The starting design is a 78-residue minibinder that rests its first and third helices against its target, a ubiquitin-like domain-containing protein.

Target sequence, possibly one domain of the protein: MFEEDEFDEDLEDVAEKTPSISAKTPIPPPVVKGKKINLFFMSTIGPGEKKEKLGINTGNRVGDIKTTVGNLFGLNSPDFHLSYGGVTMDEANPLQDYDVGDGDTVLLIPASTAG

Starting binder: SNSSKYEEELLSRYINILADIVDDIFEENGGKPDISYETARRTAYRRLREKGVPPESLEKQFIVIFPLDRANYAAAAQ

Computed backbone of the complex, before any changes:
Amino acid sequence: MFEEDEFDEDLEDVAEKTPSISAKTPIPPPVVKGKKINLFFMSTIGPGEKKEKLGINTGNRVGDIKTTVGNLFGLNSPDFHLSYGGVTMDEANPLQDYDVGDGDTVLLIPASTAG
Amino acid sequence: SNSSKYEEELLSRYINILADIVDDIFEENGGKPDISYETARRTAYRRLREKGVPPESLEKQFIVIFPLDRANYAAAAQ
């Protein structure tokens, strides 16, 4: 019945069938190319009007970016998360996975006080 | 706010110059610098000054505008 769903089968190059497969191989991690954009970071923790602008390579992992952002806001990385468009970003993913654009605003939100 | 539109535009211009320098460093080294991360940052510092951009105004950006994974760089020299 779902012959239309099999429409995606062998007609395409095998290299693009399941991009997540590449993430599980023991190959050295590839250099993740990103673009360089300007983002605003706004804290919802403490005085709410604090905003900082950073130039960021979107190929960097969210977790690595958090360290620098935390230093700007006087926060330790475990105490907050980054959120874009209502979605809390996973620290293991590159920023570019979240479709952030130049001039956008990313929020710092409190991590649950599991400290 | 004290931050004027002009100052924000100047910062963005400086950030874009730094971004171009980082791209140049990687392109000059075959897409991956044949130097350590620290040397790449020092090179970028020098090139910013050569272009009339005070590097100290971009200290926050230096960390996150570079690719941060060490796989992007040569091992530190012996």

Helix 1 lies along the target's strands, where binder Leu11 and Ser12 meet target Lys53, and binder Ala19, Val22 and Asp23 meet target Lys36. On helix 3, binder Lys60 pairs with target Glu52, while binder Val64 and Leu68 reach a target helix. Every structure and effect on binding here comes from computational prediction, not measurement. All substitutions are in the binder, and target residues are always identified as such.

## Variant 1

Is the variant with lysine 60 to histidine and phenylalanine 66 to serine worse at binding the target than the starting design?

Result: Yes, it is predicted to be far worse. Lys60 forms a salt bridge with target Glu52 and touches target Leu72, while Phe66 has a backbone hydrogen bond to target Asn60. The variant cannot be placed reliably. A shorter, mostly neutral histidine probably loses the salt bridge, though either substitution could be responsible.

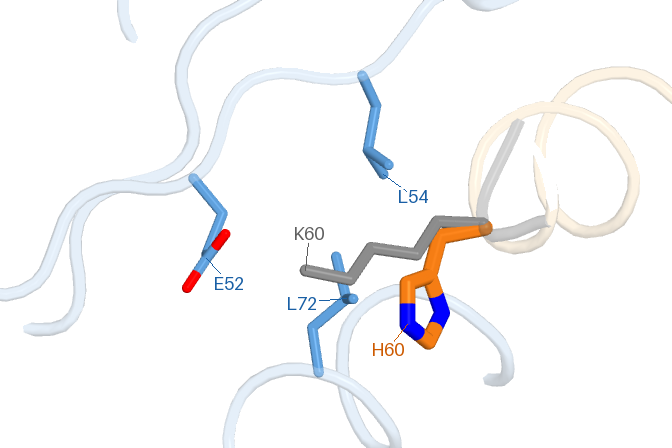
Lysine 60 to histidine, overlaid on the earlier pose near target Glu52 and Leu72, with the old side chain gray, the new one orange and target residues blue. Dashes in these pictures mark polar contacts in a single prediction; some don't hold up in repeat predictions, and the text doesn't count them.

## Variant 2

Does binding get worse or better with alanine 19 to methionine?

Result: Much better, the prediction says. On helix 1, Ala19 touches only target Lys36, whereas Met19 also reaches target Gly55 and Ile56. Its long, flexible, nonpolar side chain plausibly fills space that alanine leaves empty. The binder shifts, gaining a salt bridge from Asp20 to target Lys36 and giving up a backbone hydrogen bond between Val64 and target Asn57. This becomes the current lead.

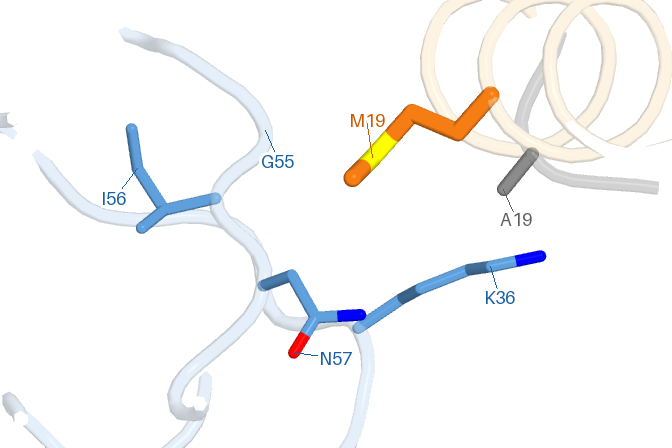
Alanine 19 to methionine, beside target Lys36, Gly55 and Ile56.

## Variant 3

What would you expect if asparagine 72 to phenylalanine were applied to the current lead?

Result: Expect much weaker binding. Asn72, on helix 3, only grazes target Val31 and Asn60. Phe72 settles against that valine, but the binder shifts and Glu8 loses its hold on target Phe40 and Lys53. In this setting, the distant loss may outweigh the local gain.

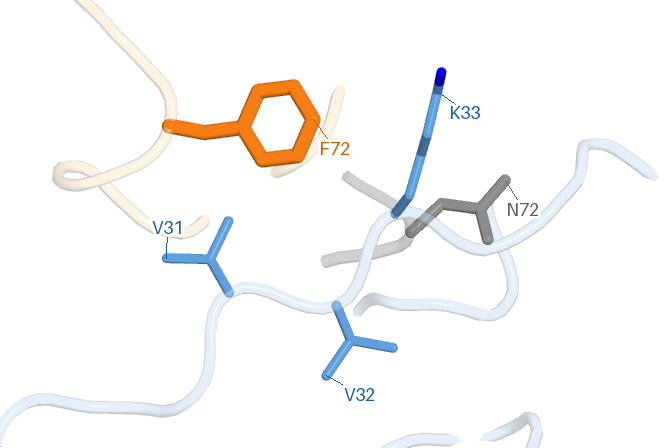
Asparagine 72 to phenylalanine, near target Val31, Val32 and Lys33.

## Variant 4

Is the variant with leucine 11 to phenylalanine, aspartate 23 to asparagine and valine 64 to glutamate worse than the current lead?

Result: Yes, its computed binding is far worse. In the lead, Leu11 rests on target Lys53, Asp23 pairs with target Lys36, and Val64 sits against target Leu54 and Thr68. No dependable pose emerges for the variant. Removing a salt bridge and pushing a charge into a largely nonpolar patch are both plausible causes.

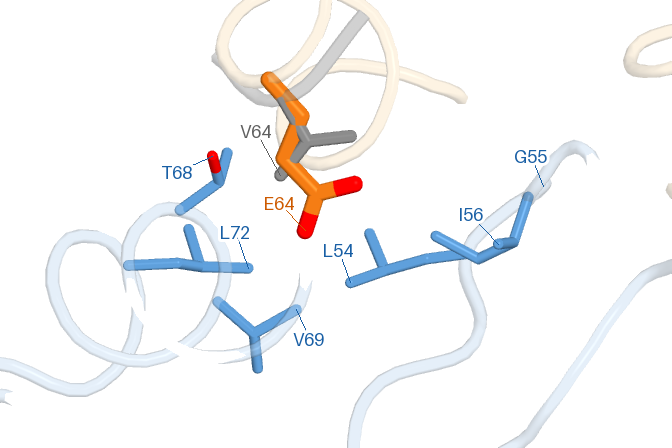
Valine 64 to glutamate, overlaid near target Leu54, Ile56 and Thr68.

## Variant 5

Can you tell whether binding gets worse or better with glycine 31 to alanine and lysine 60 to leucine?

Result: Much worse, by prediction. Gly31 lies in a loop with no lasting target contact, while Lys60 meets target Glu52 and Leu72. Leucine could supply nonpolar contact but no salt bridge, and alanine might strain the loop. With the variant's placement uncertain, both explanations stay open.

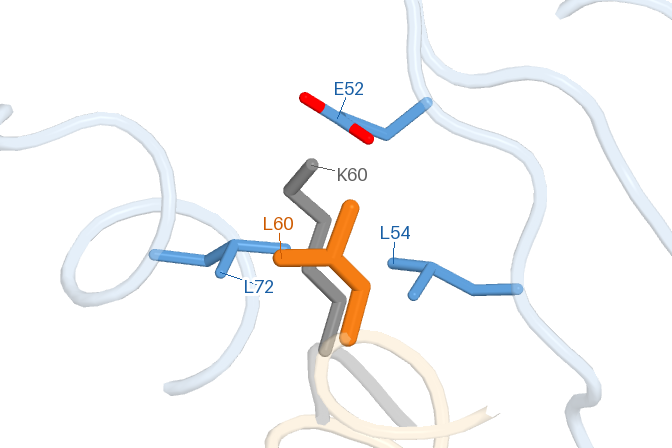
Lysine 60 to leucine, overlaid near target Glu52, Leu54 and Leu72.

## Variant 6

What would you expect from glutamate 8 to arginine, asparagine 16 to serine and lysine 60 to proline?

Result: Expect far weaker binding. The binder sits differently. Position 8 loses target Phe40 and Lys53, and position 16 loses its hydrogen bond to target Asn38. Pro60 still touches target Leu72 but lacks the salt bridge, and may also distort helix 3. The three effects cannot be separated.

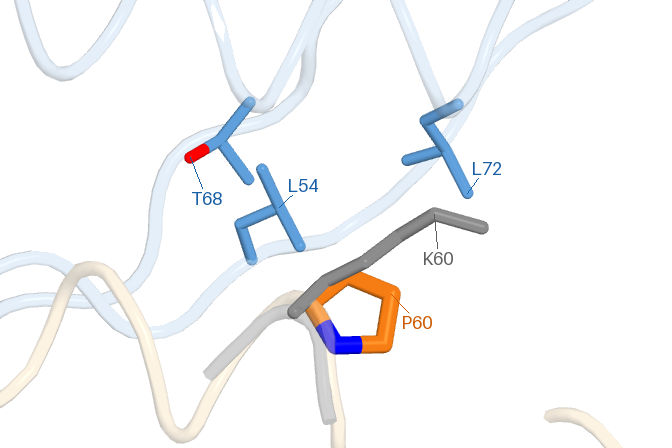
Lysine 60 to proline, near target Leu54, Thr68 and Leu72.

## Variant 7

Is the glutamine 61 to histidine variant worse at binding than the current lead?

Result: Yes, it is modelled as far worse. From helix 3, Gln61 hydrogen-bonds to the backbone of target Gly55. Histidine leaves the binder without a trustworthy pose, perhaps because its rigid ring cannot match glutamine's reach and angle toward the strand.

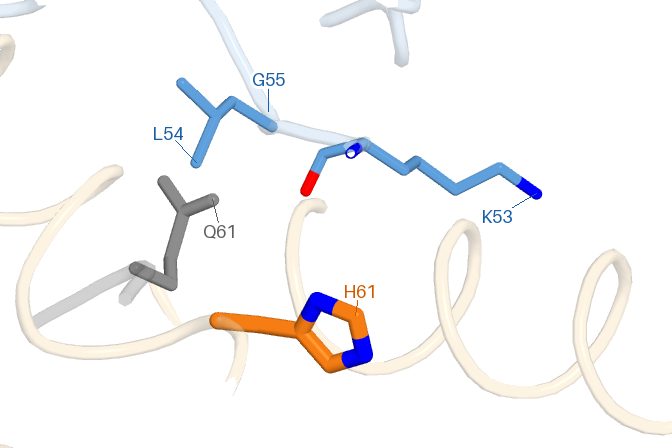
Glutamine 61 to histidine, overlaid near target Lys53, Leu54 and Gly55.

## Variant 8

Does binding get worse or better with glutamate 8 to lysine?

Result: Predicted binding gets much worse. Glu8, early in helix 1, lies against target Phe40 and Lys53, with a backbone hydrogen bond to the latter. The variant finds no clear placement. A positive side chain probably repels that target lysine, which would also fit the arginine in variant 6.

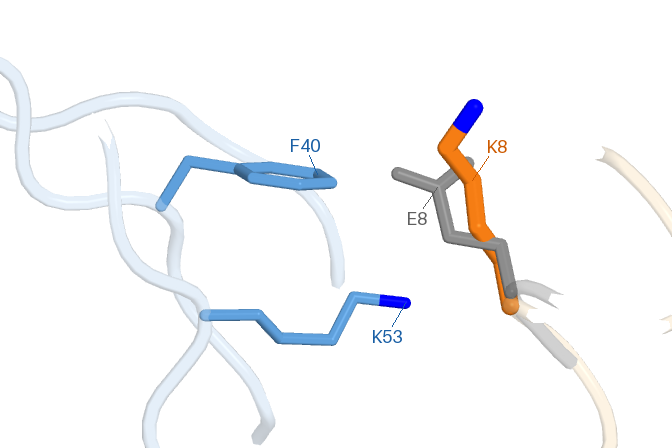
Glutamate 8 to lysine, overlaid near target Phe40 and Lys53.

## Variant 9

What would you expect if serine 12 to leucine, glycine 31 to isoleucine and tyrosine 73 to leucine were applied together?

Result: Expect much weaker binding. Of the original three residues, only Ser12 makes a consistent contact, a hydrogen bond to target Lys53 that leucine's side chain cannot form. The variant's pose is unresolved, however, and the other substitutions might disturb the binder's own fold.

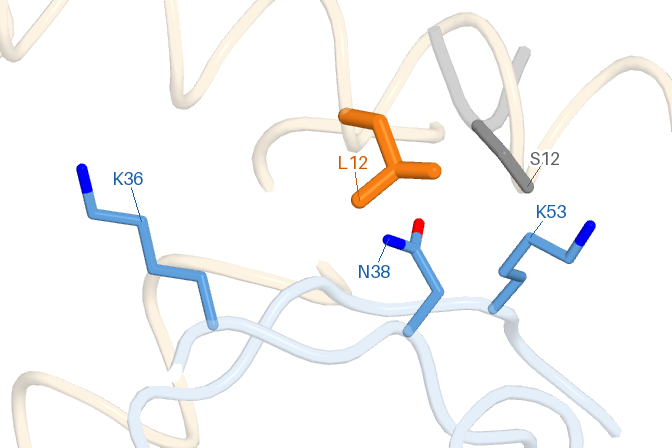
Serine 12 to leucine, overlaid near target Asn38 and Lys53.

## Variant 10

Is the leucine 68 to glutamine variant worse than the current lead?

Result: Yes, its predicted binding is far weaker. Leu68, on helix 3, nestles among target Asn60, Asp64, Ile65 and Thr68, with a backbone hydrogen bond to that asparagine. Glutamine yields no reliable pose, which suggests that a polar amide is a poor replacement for nonpolar packing here.

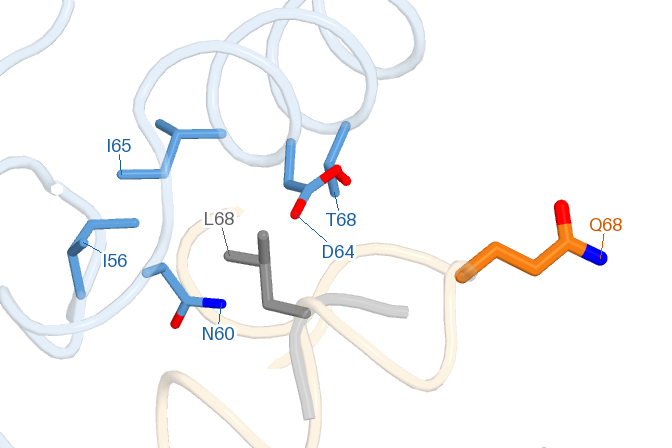
Leucine 68 to glutamine, overlaid near target Asn60, Asp64, Ile65 and Thr68.

## Variant 11

Can you tell whether binding gets worse or better with leucine 68 to tyrosine?

Result: Much worse, according to the computation. Leucine's fit against target Ile65 and Thr68 gives way to an uncertain placement. Tyrosine offers plenty of nonpolar surface, but its long, flat ring probably does not fit the same space.

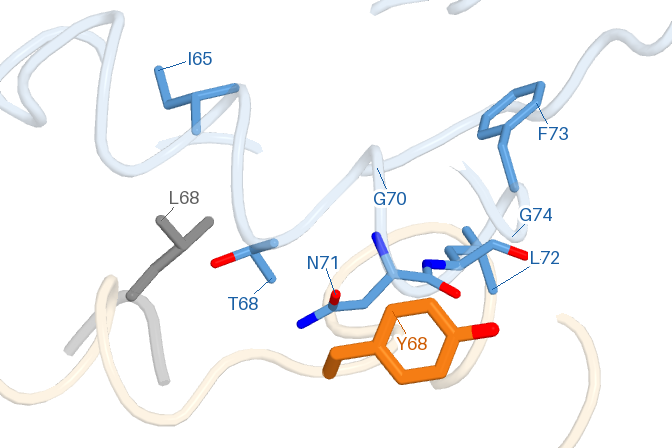
Leucine 68 to tyrosine, overlaid near target Ile65, Thr68 and Leu72.

## Variant 12

What would you expect from lysine 60 to serine with asparagine 72 to alanine?

Result: Expect a large loss of binding. No convincing complex emerges. Asn72 has little contact to lose, so suspicion falls on removing the salt bridge from Lys60 to target Glu52. That fits the other replacements of Lys60, although none is tested alone.

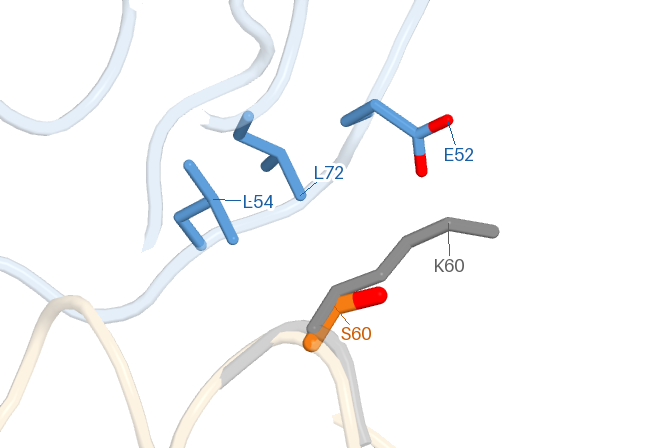
Lysine 60 to serine, overlaid near target Glu52, Leu54 and Leu72.

## Variant 13

Is the variant with aspartate 23 to methionine, glutamine 61 to histidine and alanine 76 to isoleucine worse than the current lead?

Result: Yes, it is predicted to be far worse. In the lead, Asp23 pairs with target Lys36, Gln61 bonds to target Gly55, and Ala76 brushes target Val31. The new contacts cannot be established. His61 is damaging alone in variant 7 and may be explanation enough.

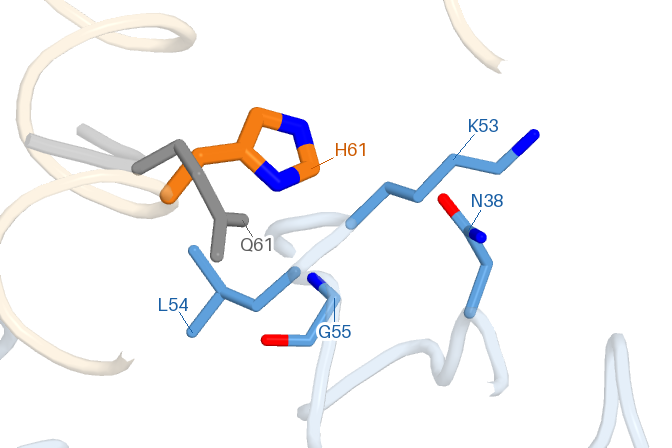
Glutamine 61 to histidine, overlaid near target Asn38, Lys53 and Gly55.

## Variant 14

Does binding get worse or better with serine 12 to aspartate and alanine 71 to lysine?

Result: Modelled binding gets much worse. Ser12 hydrogen-bonds to target Lys53, and Ala71 just reaches target Asp64. Both new charges look complementary to those neighbours, yet the variant has no dependable pose. The contacts do not explain this result.

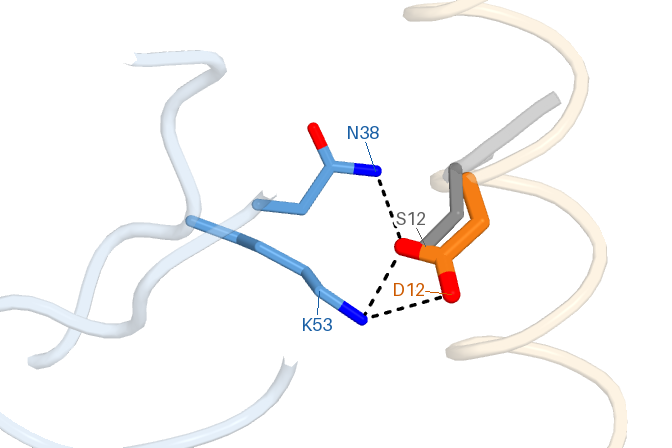
Serine 12 to aspartate, near target Asn38 and Lys53.

## Variant 15

What would you expect if aspartate 69 to asparagine and asparagine 72 to phenylalanine were applied together?

Result: Expect much stronger binding. Where Asn72 only skims the surface, Phe72 lies across the target loop of Val31, Val32 and Lys33, whose hydrocarbon portions suit an aromatic ring. The binder shifts, and Tyr73 gains a hydrogen bond to target Lys33.

Since Phe72 alone fares badly in variant 3, Asn69 makes the difference, although position 69 has no persistent target contact before or after. Removing its charge may let helix 3 settle more favorably. Both substitutions join Met19 in the current lead.

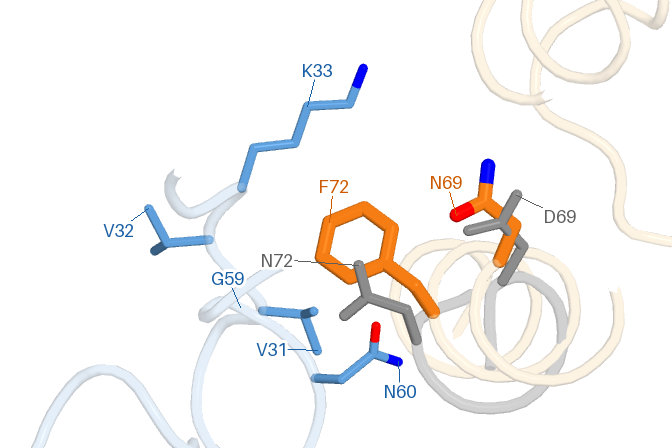
Asparagine 72 to phenylalanine and aspartate 69 to asparagine, with target Val31, Val32, Lys33 and Asn60.

## Variant 16

Is the glutamate 59 to threonine variant worse at binding than the current lead?

Result: No, it is predicted to be about equivalent. Neither side chain at this helix 3 position engages the target, which probably explains the tolerance. Nearby, Gln61 trades a hydrogen bond to the backbone of target Lys53 for contact with target Gly55. The substitution is not carried forward.

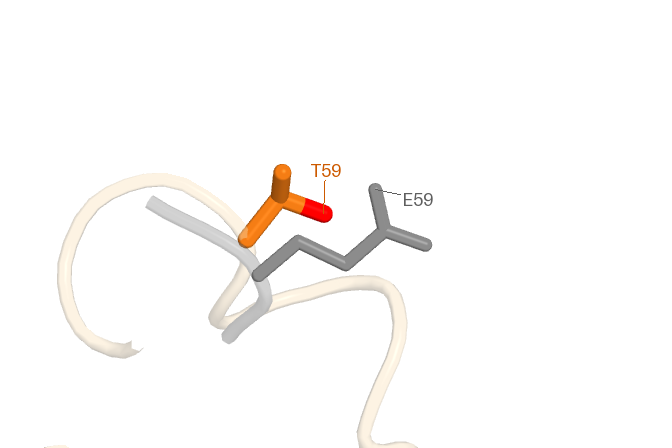
Glutamate 59 to threonine, with no target residue close enough to draw.

## Variant 17

Can you tell whether binding gets worse or better with glutamate 8 to glutamine, proline 67 to aspartate and alanine 71 to leucine?

Result: Better, by prediction. Gln8 gives up contact with target Phe40 and exchanges a salt bridge to target Lys53 for a hydrogen bond, keeping the backbone bond. Asp67 retains proline's contact with target Thr68 and adds a hydrogen bond to it. Leu71 rests against target Asp64, which alanine scarcely reaches. The added bonding and packing may both help, but no single substitution can be credited. All three enter the current lead.

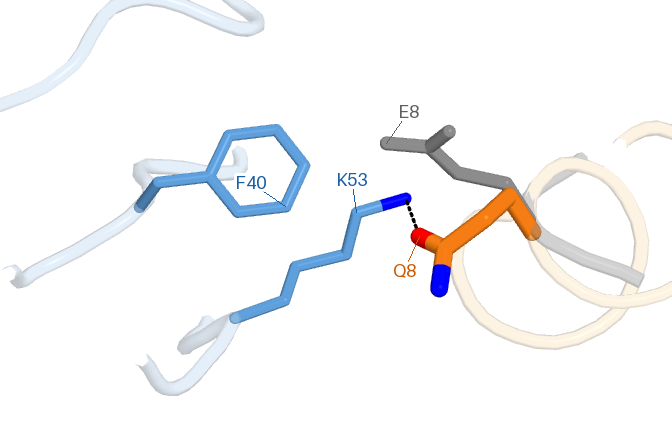
Glutamate 8 to glutamine, near target Phe40 and Lys53.

## Variant 18

What would you expect from glutamate 27 to aspartate, leucine 68 to isoleucine and phenylalanine 72 to lysine?

Result: Expect far weaker binding. The binder adopts another pose, in which Ile68 touches target Ile56 instead of leucine's site around target Ile65 and Thr68. Lys72 loses the target loop that phenylalanine covers, and position 27 stays out of contact. Disrupting two nonpolar anchors at once is the likely cause.

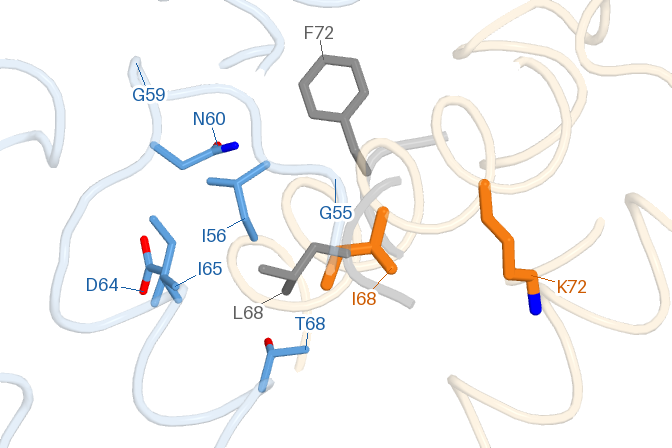
Leucine 68 to isoleucine and phenylalanine 72 to lysine, with target Ile56, Asn60, Ile65 and Thr68.

## What the target wants

The best design overall is variant 17: SNSSKYEQELLSRYINILMDIVDDIFEENGGKPDISYETARRTAYRRLREKGVPPESLEKQFIVIFDLNRLFYAAAAQ

It carries Gln8, Met19, Asp67, Asn69, Leu71 and Phe72, has a confidently modelled interface, and is predicted to bind far better than the start.

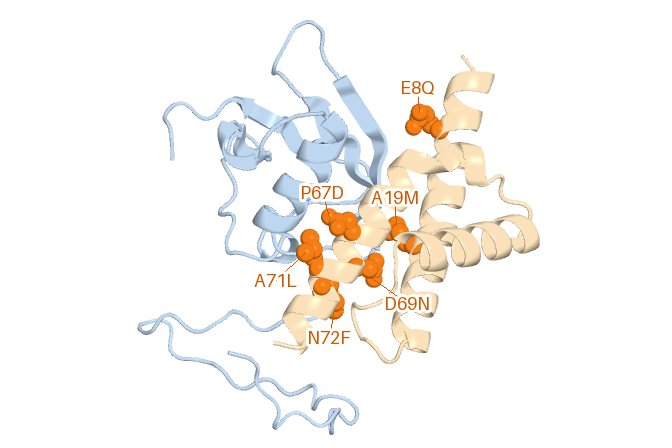
The whole final complex, with the target pale blue, the binder pale orange and side chains that differ from the start as orange spheres.

Along helix 1, the predictions favor polar and acidic partners for the target's lysines: Gln8 and Ser12 for target Lys53, and Asp20 and Asp23 for target Lys36. Asn16 hydrogen-bonds to target Asn38, while Leu11 and Ile15 supply packing. A long nonpolar side chain, methionine, at position 19 gives the clearest gain from one substitution.

Along helix 3, they favor Lys60 opposite target Glu52, Gln61 bonding to the strand backbone, and Asp67 bonding to target Thr68. Nonpolar Val64, Leu68 and Leu71 cover the target helix, and aromatic Phe72 covers the loop at target Val31, a benefit seen only alongside Asn69.

The predictions argue against a positive charge at position 8, histidine at 61, and polar or bulky replacements for Leu68. Replacing Ser12, Asp23 or Lys60, or putting a charge at 64 or 72, also looks risky, though that evidence comes entirely from combined substitutions.